Biochemist: How does the starting minibinder sit on its target, a Bacteroidota XRE-family transcriptional regulator with a cupin sensor?

Target sequence: MQEDILLQISSRLRETRKSQGITLQELANRAEVSKALISQIENNRTIPSLLVLINLIRSLGVDLNVFFEELANGAGNSRVLLRRSDEYQTFYKEDVREFAYRRILTKTVGGVPMDVVLLELQPRARRNKPIKTEAFEFKFLIRGEVEYIIGDEVHHLREGDSLFFDGRIPHRPANLTDSDALMLVFYFFVDKA

Starting binder: LSEDEDFFALIMRYFKKLIAIVEDYDRRHREASAMGSGPGVKALKRMLYQELDRKLDKMWRRFLRELREIKRRGREEMDRRFKNYD

Predicted structure:
């Protein structure tokens, strides 16, 4: 999101320069900056001053309106997002440390806000109180076993099982085993009534 | 709404300001060039460039600050929503 926009500036400059067959040295000469600075900017190792950025864009012969309009619409309209597993940030909800979340992706698709996480439940992990989610939830059990109490119903998931439900129904998960459990979870958020 | 929508609005707002600042400089630079090429004209052009630099630097600092703020608010909103979910 924010990081993507700064990366998009760097990538847009590099793509534009390469598409024109212009070397770093040639662009450095035109823009009256060092070759090292351009390399750092293109590799997202430094954020240029706006004056430097404008000079680079103009030295490439690109209209400022065109450059920034395309930046605003996303980096070349990429339809592919790759996230590496070492980028996932671990977080916890409230004071329940037995439930470890790693956020994979947050995205809005067709107007629906969506969150995708890995959820790890420690052995014997459970919630004391049912929860409600303003979202539909999809769970896929990667490893272990998990029990979901949803309303008055008890659902037991084994490895490879999936569960889809309206999270607005009071629910709570539990790992009743002595082994870790790992789930892939999608939240499809809905507006509050 | 989403961080992407907030970023789009921010970018469009600042790009319009950026374009206006650069076009004003370009016009005034052309007008100065039409006056000649002596030391007084060179000094005027230098002053115009310094003014451009100051305006762009101030705008860029504000833009980056607002960009960081959007990220912070987006994280807080998602954390708030996620606090109620499993």
């Amino acid at each position: 999101m924010q990081e993507d926009i700064l990366l998009q500036i760097s990538s847009r400059l590099r793509e534009t320069r390469k598409s024109q067959g212009i070397t770093l040295q040639e662009l450095a000469n035109r823009a009256e900056v060092s070759k090292a600075l351009i390399s750092q900017i293109e590799n997202n190792r430094t954020i240029p001053s706006l004056l430097v950025l404008i000079n680079l864009i103009r030295s490439l012969g690109v209209d400022l309106n065109v450059f920034f309009e395309e930046l605003a619409n996303g980096a070349g309209n990429s339809r592919v997002l790759l996230r590496r597993s070492d980028e996932y940030q671990t977080f916890y909800k409230e004071d329940v440390r037995e439930f470890a979340y790693r956020r994979i992706l947050t995205k809005t698709v067709g107007g629906v806000p969506m969150d995708v996480v890995l959820l790890e439940l420690q052995p014997r992990a459970r919630r004391n109180k049912p929860i409600k989610t303003e979202a539909f939830e999809f769970k896929f059990l990667i490893r272990g076993e998990v029990e979901y109490i949803i309303g008055d119903e008890v659902h037991h998931l084994r490895e490879g099982d999936s569960l889809f439900f309206d999270g607005r129904i009071p629910h709570r998960p539990a790992n009743l085993t002595d082994s870790d459990a790992l789930m892939l979870v999608f939240y499809f958020f809905v507006d509050k009534a | 709404l989403s961080e992407d929508e907030d970023f789009f609005a921010l970018i469009m707002r600042y790009f319009k300001k950026l374009i206006a600042i650069v076009e004003d400089y370009d016009r005034r630079h052309r007008e100065a060039s039409a006056m000649g090429s002596g030391p007084g004209v060179k000094a005027l052009k230098r002053m115009l460039y310094q003014e451009l630099d100051r305006k762009l630097d101030k705008m860029w600092r504000r833009f980056l600050r607002e960009l960081r703020e959007i990220k912070r608010r987006g994280r807080e909103e998602m954390d708030r929503r996620f606090k109620n979910y499993d």

Structural biologist: The structures are modeled, so every binding effect here is a prediction, not a measurement. Two binder helices cover a hydrophobic patch around target Leu50, Leu51, Ile54 and Phe68. The end of helix 2 and the tail loop reach a second surface around target Lys93, Tyr187 and Phe189.

Biochemist: With that as the current lead, what do K71R and D86R do?

Structural biologist: The prediction is about the same, so neither is kept. On helix 2, position 71 trades a salt bridge with target Glu3 for one with target Asp4. In the tail, Asp86 pairs with target Lys93 and Arg127, whereas arginine finds no lasting partner, plausibly through charge repulsion. The contacts don't explain why this costs so little.

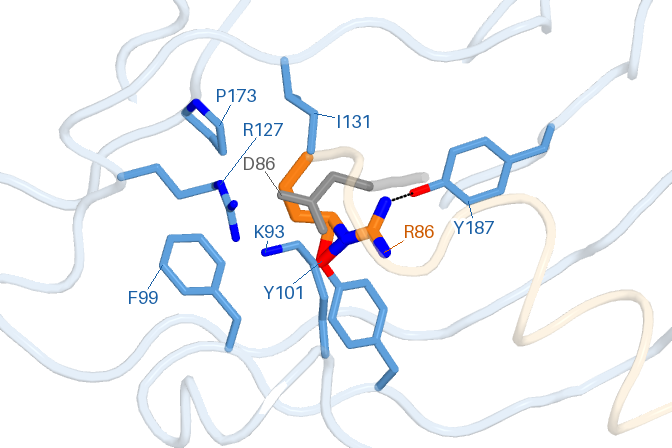
D86R near target Lys93, Tyr101 and Arg127, with the old side chain gray, the new one orange and target residues blue. In every panel, a dashed line is a polar contact in that particular model; some don't hold up in repeat predictions, and the text doesn't count them.

Biochemist: What about V22E with R81W?

Structural biologist: That mutant is disfavored by the calculation. Val22 on helix 1 rests against target Leu64, and Arg81 on helix 2 against target Phe189. The mutant cannot be placed reliably; a charge beside leucine or the bulky tryptophan could be responsible.

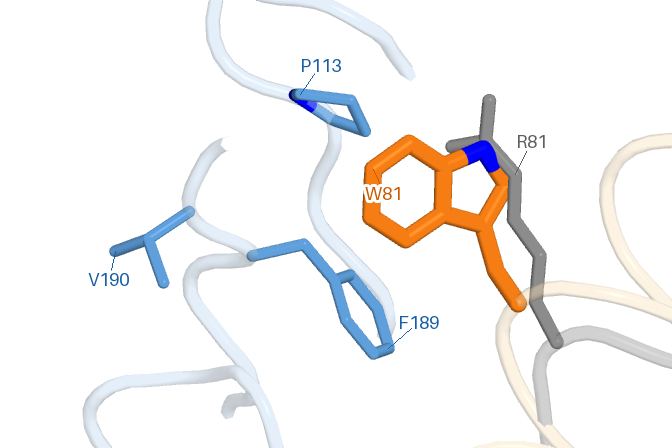
R81W beside target Pro113, Phe189 and Val190.

Biochemist: And D86Q alone?

Structural biologist: Predicted binding is essentially unchanged, and Asp86 stays. Neutral glutamine gives up the salt bridges, but lies against target Lys93 and forms a backbone hydrogen bond with target Lys132. The tail seems able to settle in more than one way.

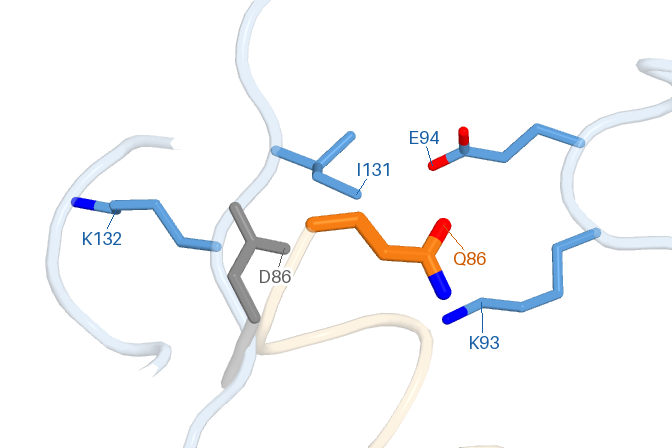
D86Q near target Lys93 and Lys132, with the old binder laid onto the new pose.

Biochemist: How does D53W fare?

Structural biologist: It underperforms in silico. Asp53 on helix 2 sits against target Leu51. Tryptophan might seem a natural partner for leucine, but no dependable pose emerges, perhaps because the large ring lacks room.

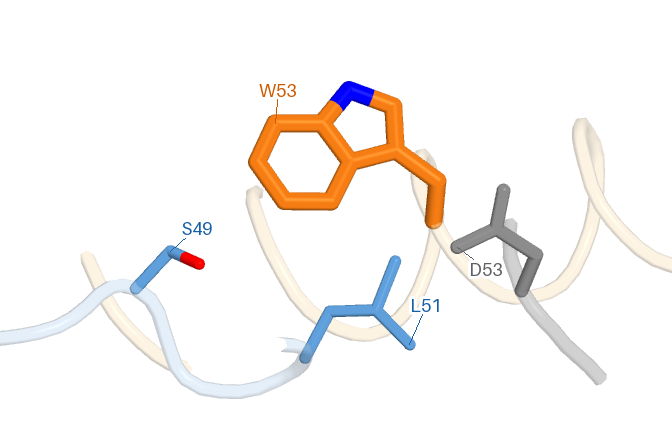
D53W beside target Ser49 and Leu51.

Biochemist: What happens with R68A and K71L?

Structural biologist: They give a predicted loss. On helix 2, Arg68 only grazes target Gln2, while Lys71 pairs with target Glu3. Removing both positive charges near the target's acidic N-terminus may matter, but the mutant's placement is uncertain and neither mutation is isolated.

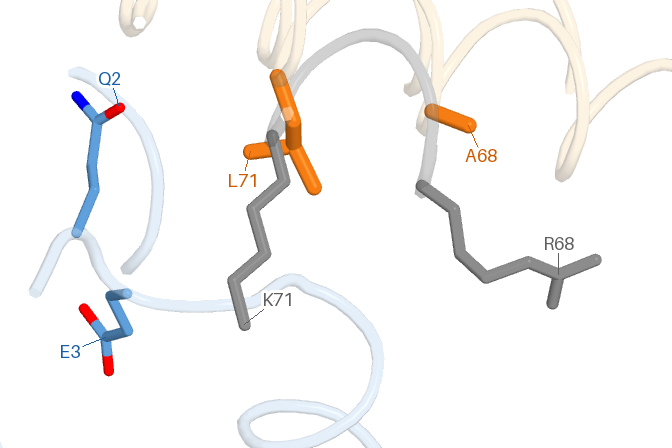
R68A and K71L near target Gln2 and Glu3.

Biochemist: And F7I with M59L?

Structural biologist: This pair is favored by the calculation and becomes the current lead. Phe7 on helix 1 touches target Met1, Gln2 and Ile5, while isoleucine keeps only Met1. On helix 2, Met59 rests on target Leu50, which leucine hardly reaches. These sparser contacts don't explain the gain, and either mutation could account for it.

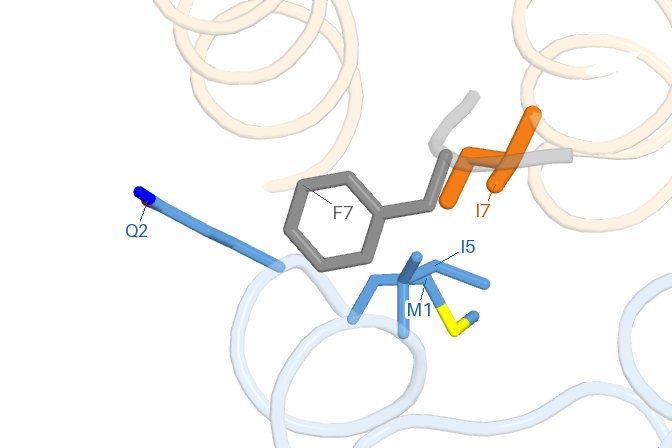
F7I beside target Met1, Gln2 and Ile5.

Biochemist: What do L67I and R68E do on that background?

Structural biologist: They leave the prediction about level and are not retained. On helix 2, Leu67 brushes target Gln2, whereas isoleucine leans on target Ile5. Position 68 has no persistent target contact with either charge, which may be why the reversal is tolerated.

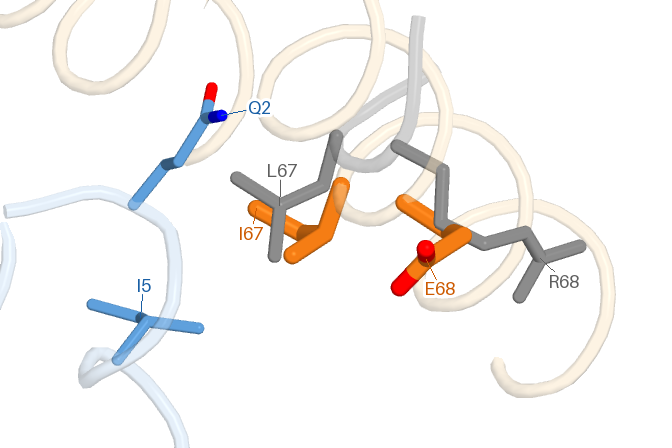
L67I and R68E near target Gln2 and Ile5.

Biochemist: What about W60L?

Structural biologist: It is expected to reduce affinity sharply. Trp60 on helix 2 lies against target Ile47, Ser49 and Leu50 and hydrogen-bonds to the backbone of target Pro48. Leucine offers neither the broad ring nor its NH donor, which probably explains why the mutant finds no convincing pose.

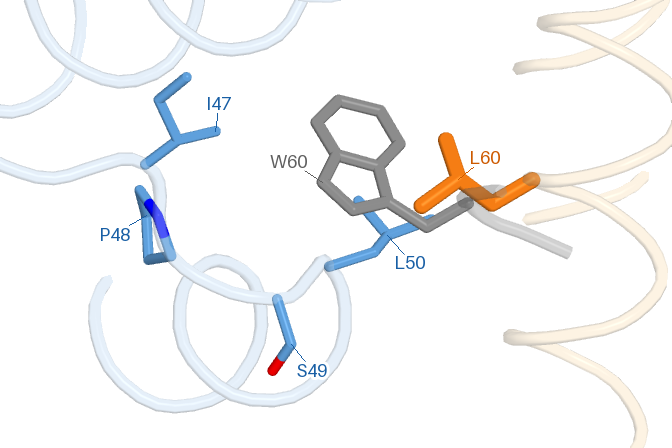
W60L beside target Ile47, Pro48, Ser49 and Leu50.

Biochemist: How about F8K with Y85G?

Structural biologist: That is a predicted gain, and both join the current lead. On helix 1, Lys8 keeps phenylalanine's contact with target Ala72, loses target Gly76 and adds a hydrogen bond to target Asn73. In the tail, Tyr85's packing against target Tyr101 and Tyr187 gives way to backbone hydrogen bonds with target Lys93 and Lys132. Glycine's flexibility may allow that fit, though the two contributions cannot be separated.

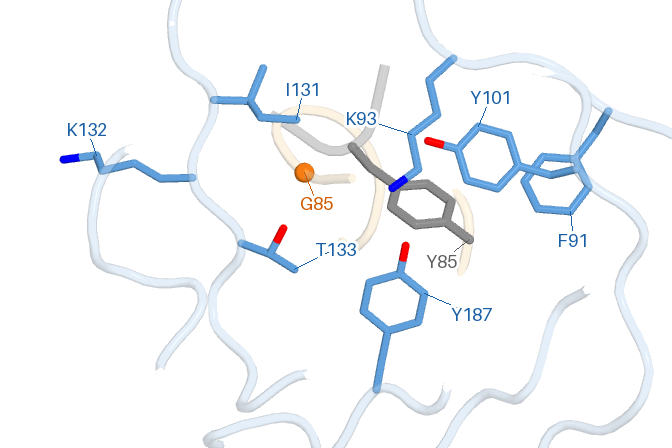
Y85G among target Lys93, Tyr101, Lys132 and Tyr187.

Biochemist: And D4I with L56I?

Structural biologist: The calculation strongly disfavors them. Binder Asp4 on helix 1 touches target Gly76, while Leu56 on helix 2 nestles among target Leu50, Leu51 and Ile54. Isoleucine branches closer to the backbone and might disturb that fit, but there is no trustworthy pose, and D4I could contribute.

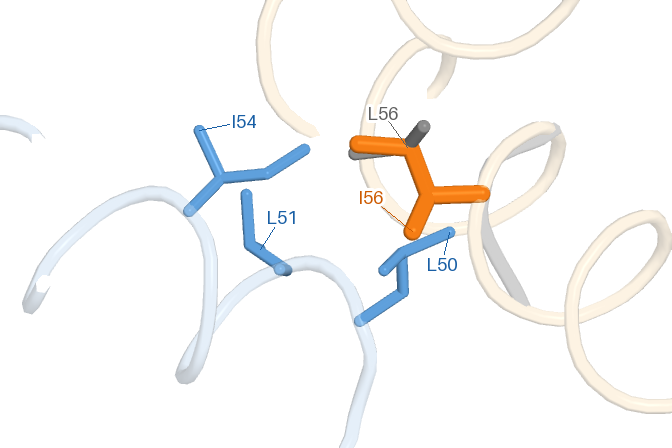
L56I near target Leu50, Leu51 and Ile54, with the mutant laid onto the earlier design's pose.

Biochemist: What does L64F do in the binder's second helix?

Structural biologist: It is roughly neutral in silico, so leucine stays. Binder Leu64 has no consistent target contact here, whereas phenylalanine reaches target Leu6 and Ile47. Binder Trp60 meanwhile loses target Ile47 and gains target Leu53, so packing may simply be redistributed.

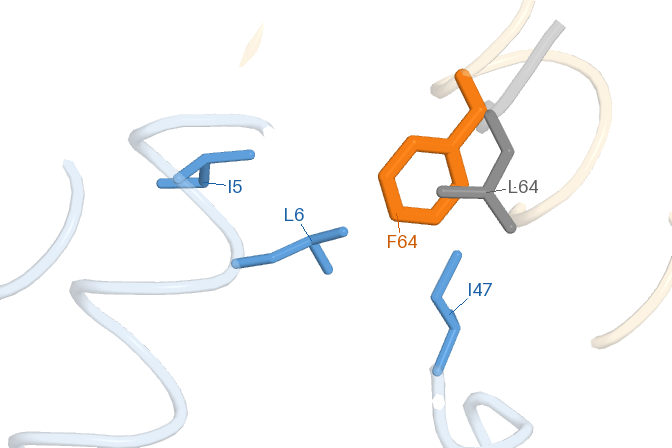
L64F beside target Ile5, Leu6 and Ile47.

Biochemist: What about K8V together with W60F?

Structural biologist: A large predicted loss follows, with no reliable placement. Valine cannot make Lys8's hydrogen bond to target Asn73, nor phenylalanine Trp60's to target Pro48. Alongside W60L, this suggests that position 60 needs tryptophan's size or donor, although K8V clouds the comparison.

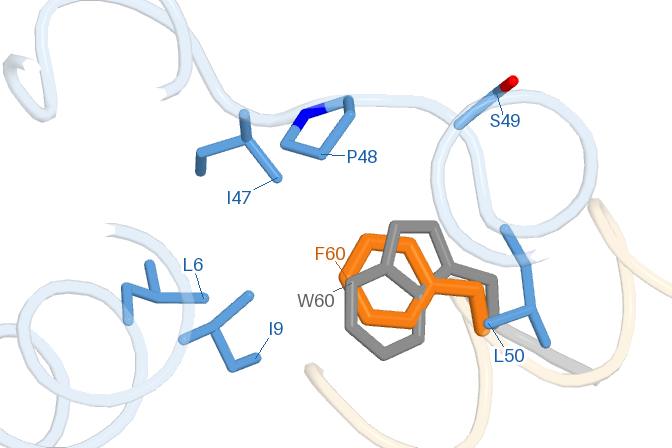
W60F near target Ile47, Pro48 and Leu50, with the mutant laid onto the earlier design's pose.

Biochemist: How do I19Y and L56M fare?

Structural biologist: The mutant underperforms badly in silico. Ile19 on helix 1 meets target Leu64, whereas tyrosine merely skims target Asn65. Met56 retains target Leu50 but loses leucine's contacts with target Leu51 and Ile54. Both mutations thin the hydrophobic packing, so either could be costly.

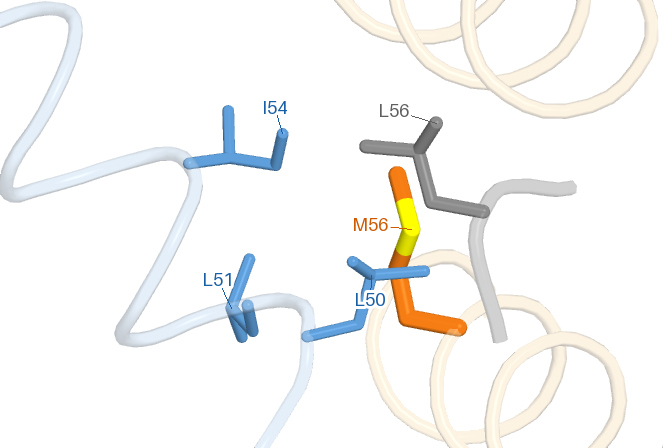
L56M beside target Leu50, Leu51 and Ile54.

Biochemist: And L18R with F82S?

Structural biologist: Together they are expected to reduce affinity greatly. Leu18 on helix 1 faces target Leu50, Ile54 and Phe68, and Phe82 in the tail lies against target Lys93, Tyr187 and Phe189. The new pose is unresolved, but burying a charge and removing an aromatic ring could weaken both surfaces.

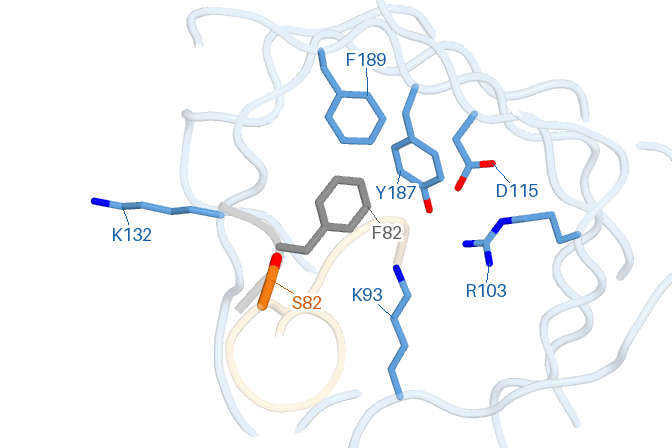
F82S near target Lys93, Tyr187 and Phe189.

Biochemist: What about L18A alone?

Structural biologist: It outperforms the current lead in silico and takes its place. Alanine only just reaches target Leu50, giving up most of leucine's packing. Its neighbors gain contacts, however: Phe15 with target Leu50, Ile19 with target Asn65, which Phe15 releases, and Val22 with target Ile54. A smaller side chain may let helix 1 settle more snugly.

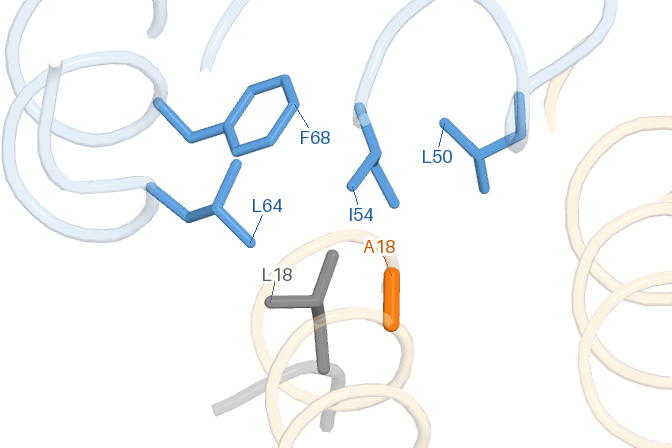
L18A among target Leu50, Ile54, Leu64 and Phe68.

Biochemist: And D4A?

Structural biologist: The calculation shows no clear preference, so aspartate remains. By now binder Asp4 holds no stable target contact, and alanine scarcely meets target Gly76, suggesting that this end of helix 1 contributes little.

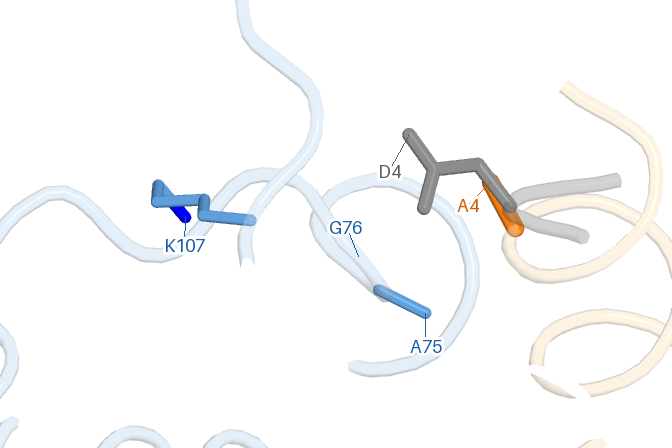
D4A near target Ala75, Gly76 and Lys107.

Biochemist: Which design comes out best overall?

Structural biologist: The one carrying F7I, F8K, L18A, M59L and Y85G, a large predicted gain over the start, with a confidently modeled interface.

Final binder: LSEDEDIKALIMRYFKKAIAIVEDYDRRHREASAMGSGPGVKALKRMLYQELDRKLDKLWRRFLRELREIKRRGREEMDRRFKNGD

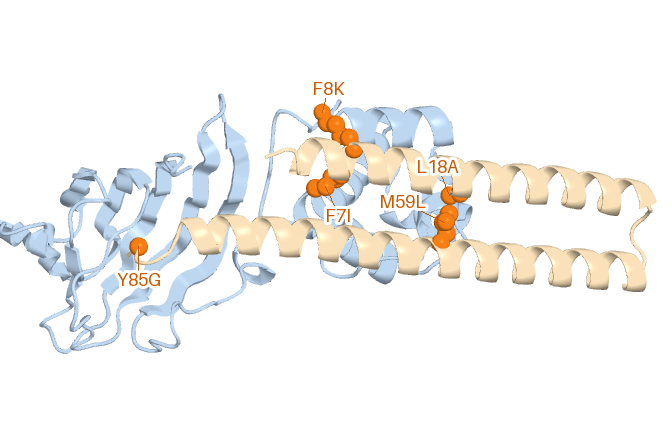
The final complex, with the target pale blue, the binder pale orange and side chains that differ from the start as orange spheres.

Biochemist: So what does this target want from a binder?

Structural biologist: The predictions favor a closely fitted hydrophobic face over target Leu50, Leu51, Ile54, Leu64 and Phe68. On the binder, the clearest requirement is Trp60, with its broad ring and hydrogen bond. Phe15 packs on the same patch, and a small residue is preferred at 18. Leu56, Ile19 and Val22 look worth keeping, though that evidence comes from paired mutations.

At the second surface, binder Met78 and Phe82 supply packing and the tail supplies backbone hydrogen bonds, while position 86 tolerates different charges. Binder Asp26 and Asp79 form modeled salt bridges with target Arg58 and Arg103, respectively. Ile7 with Leu59, and Lys8 with Gly85, are favored as pairs.

The predictions argue against shrinking binder Trp60 or putting tryptophan at 53. More tentatively, they discourage charges at 18 or 22, reshaping Leu56, losing the Phe82 ring, and removing the positive charges at 68 and 71 together.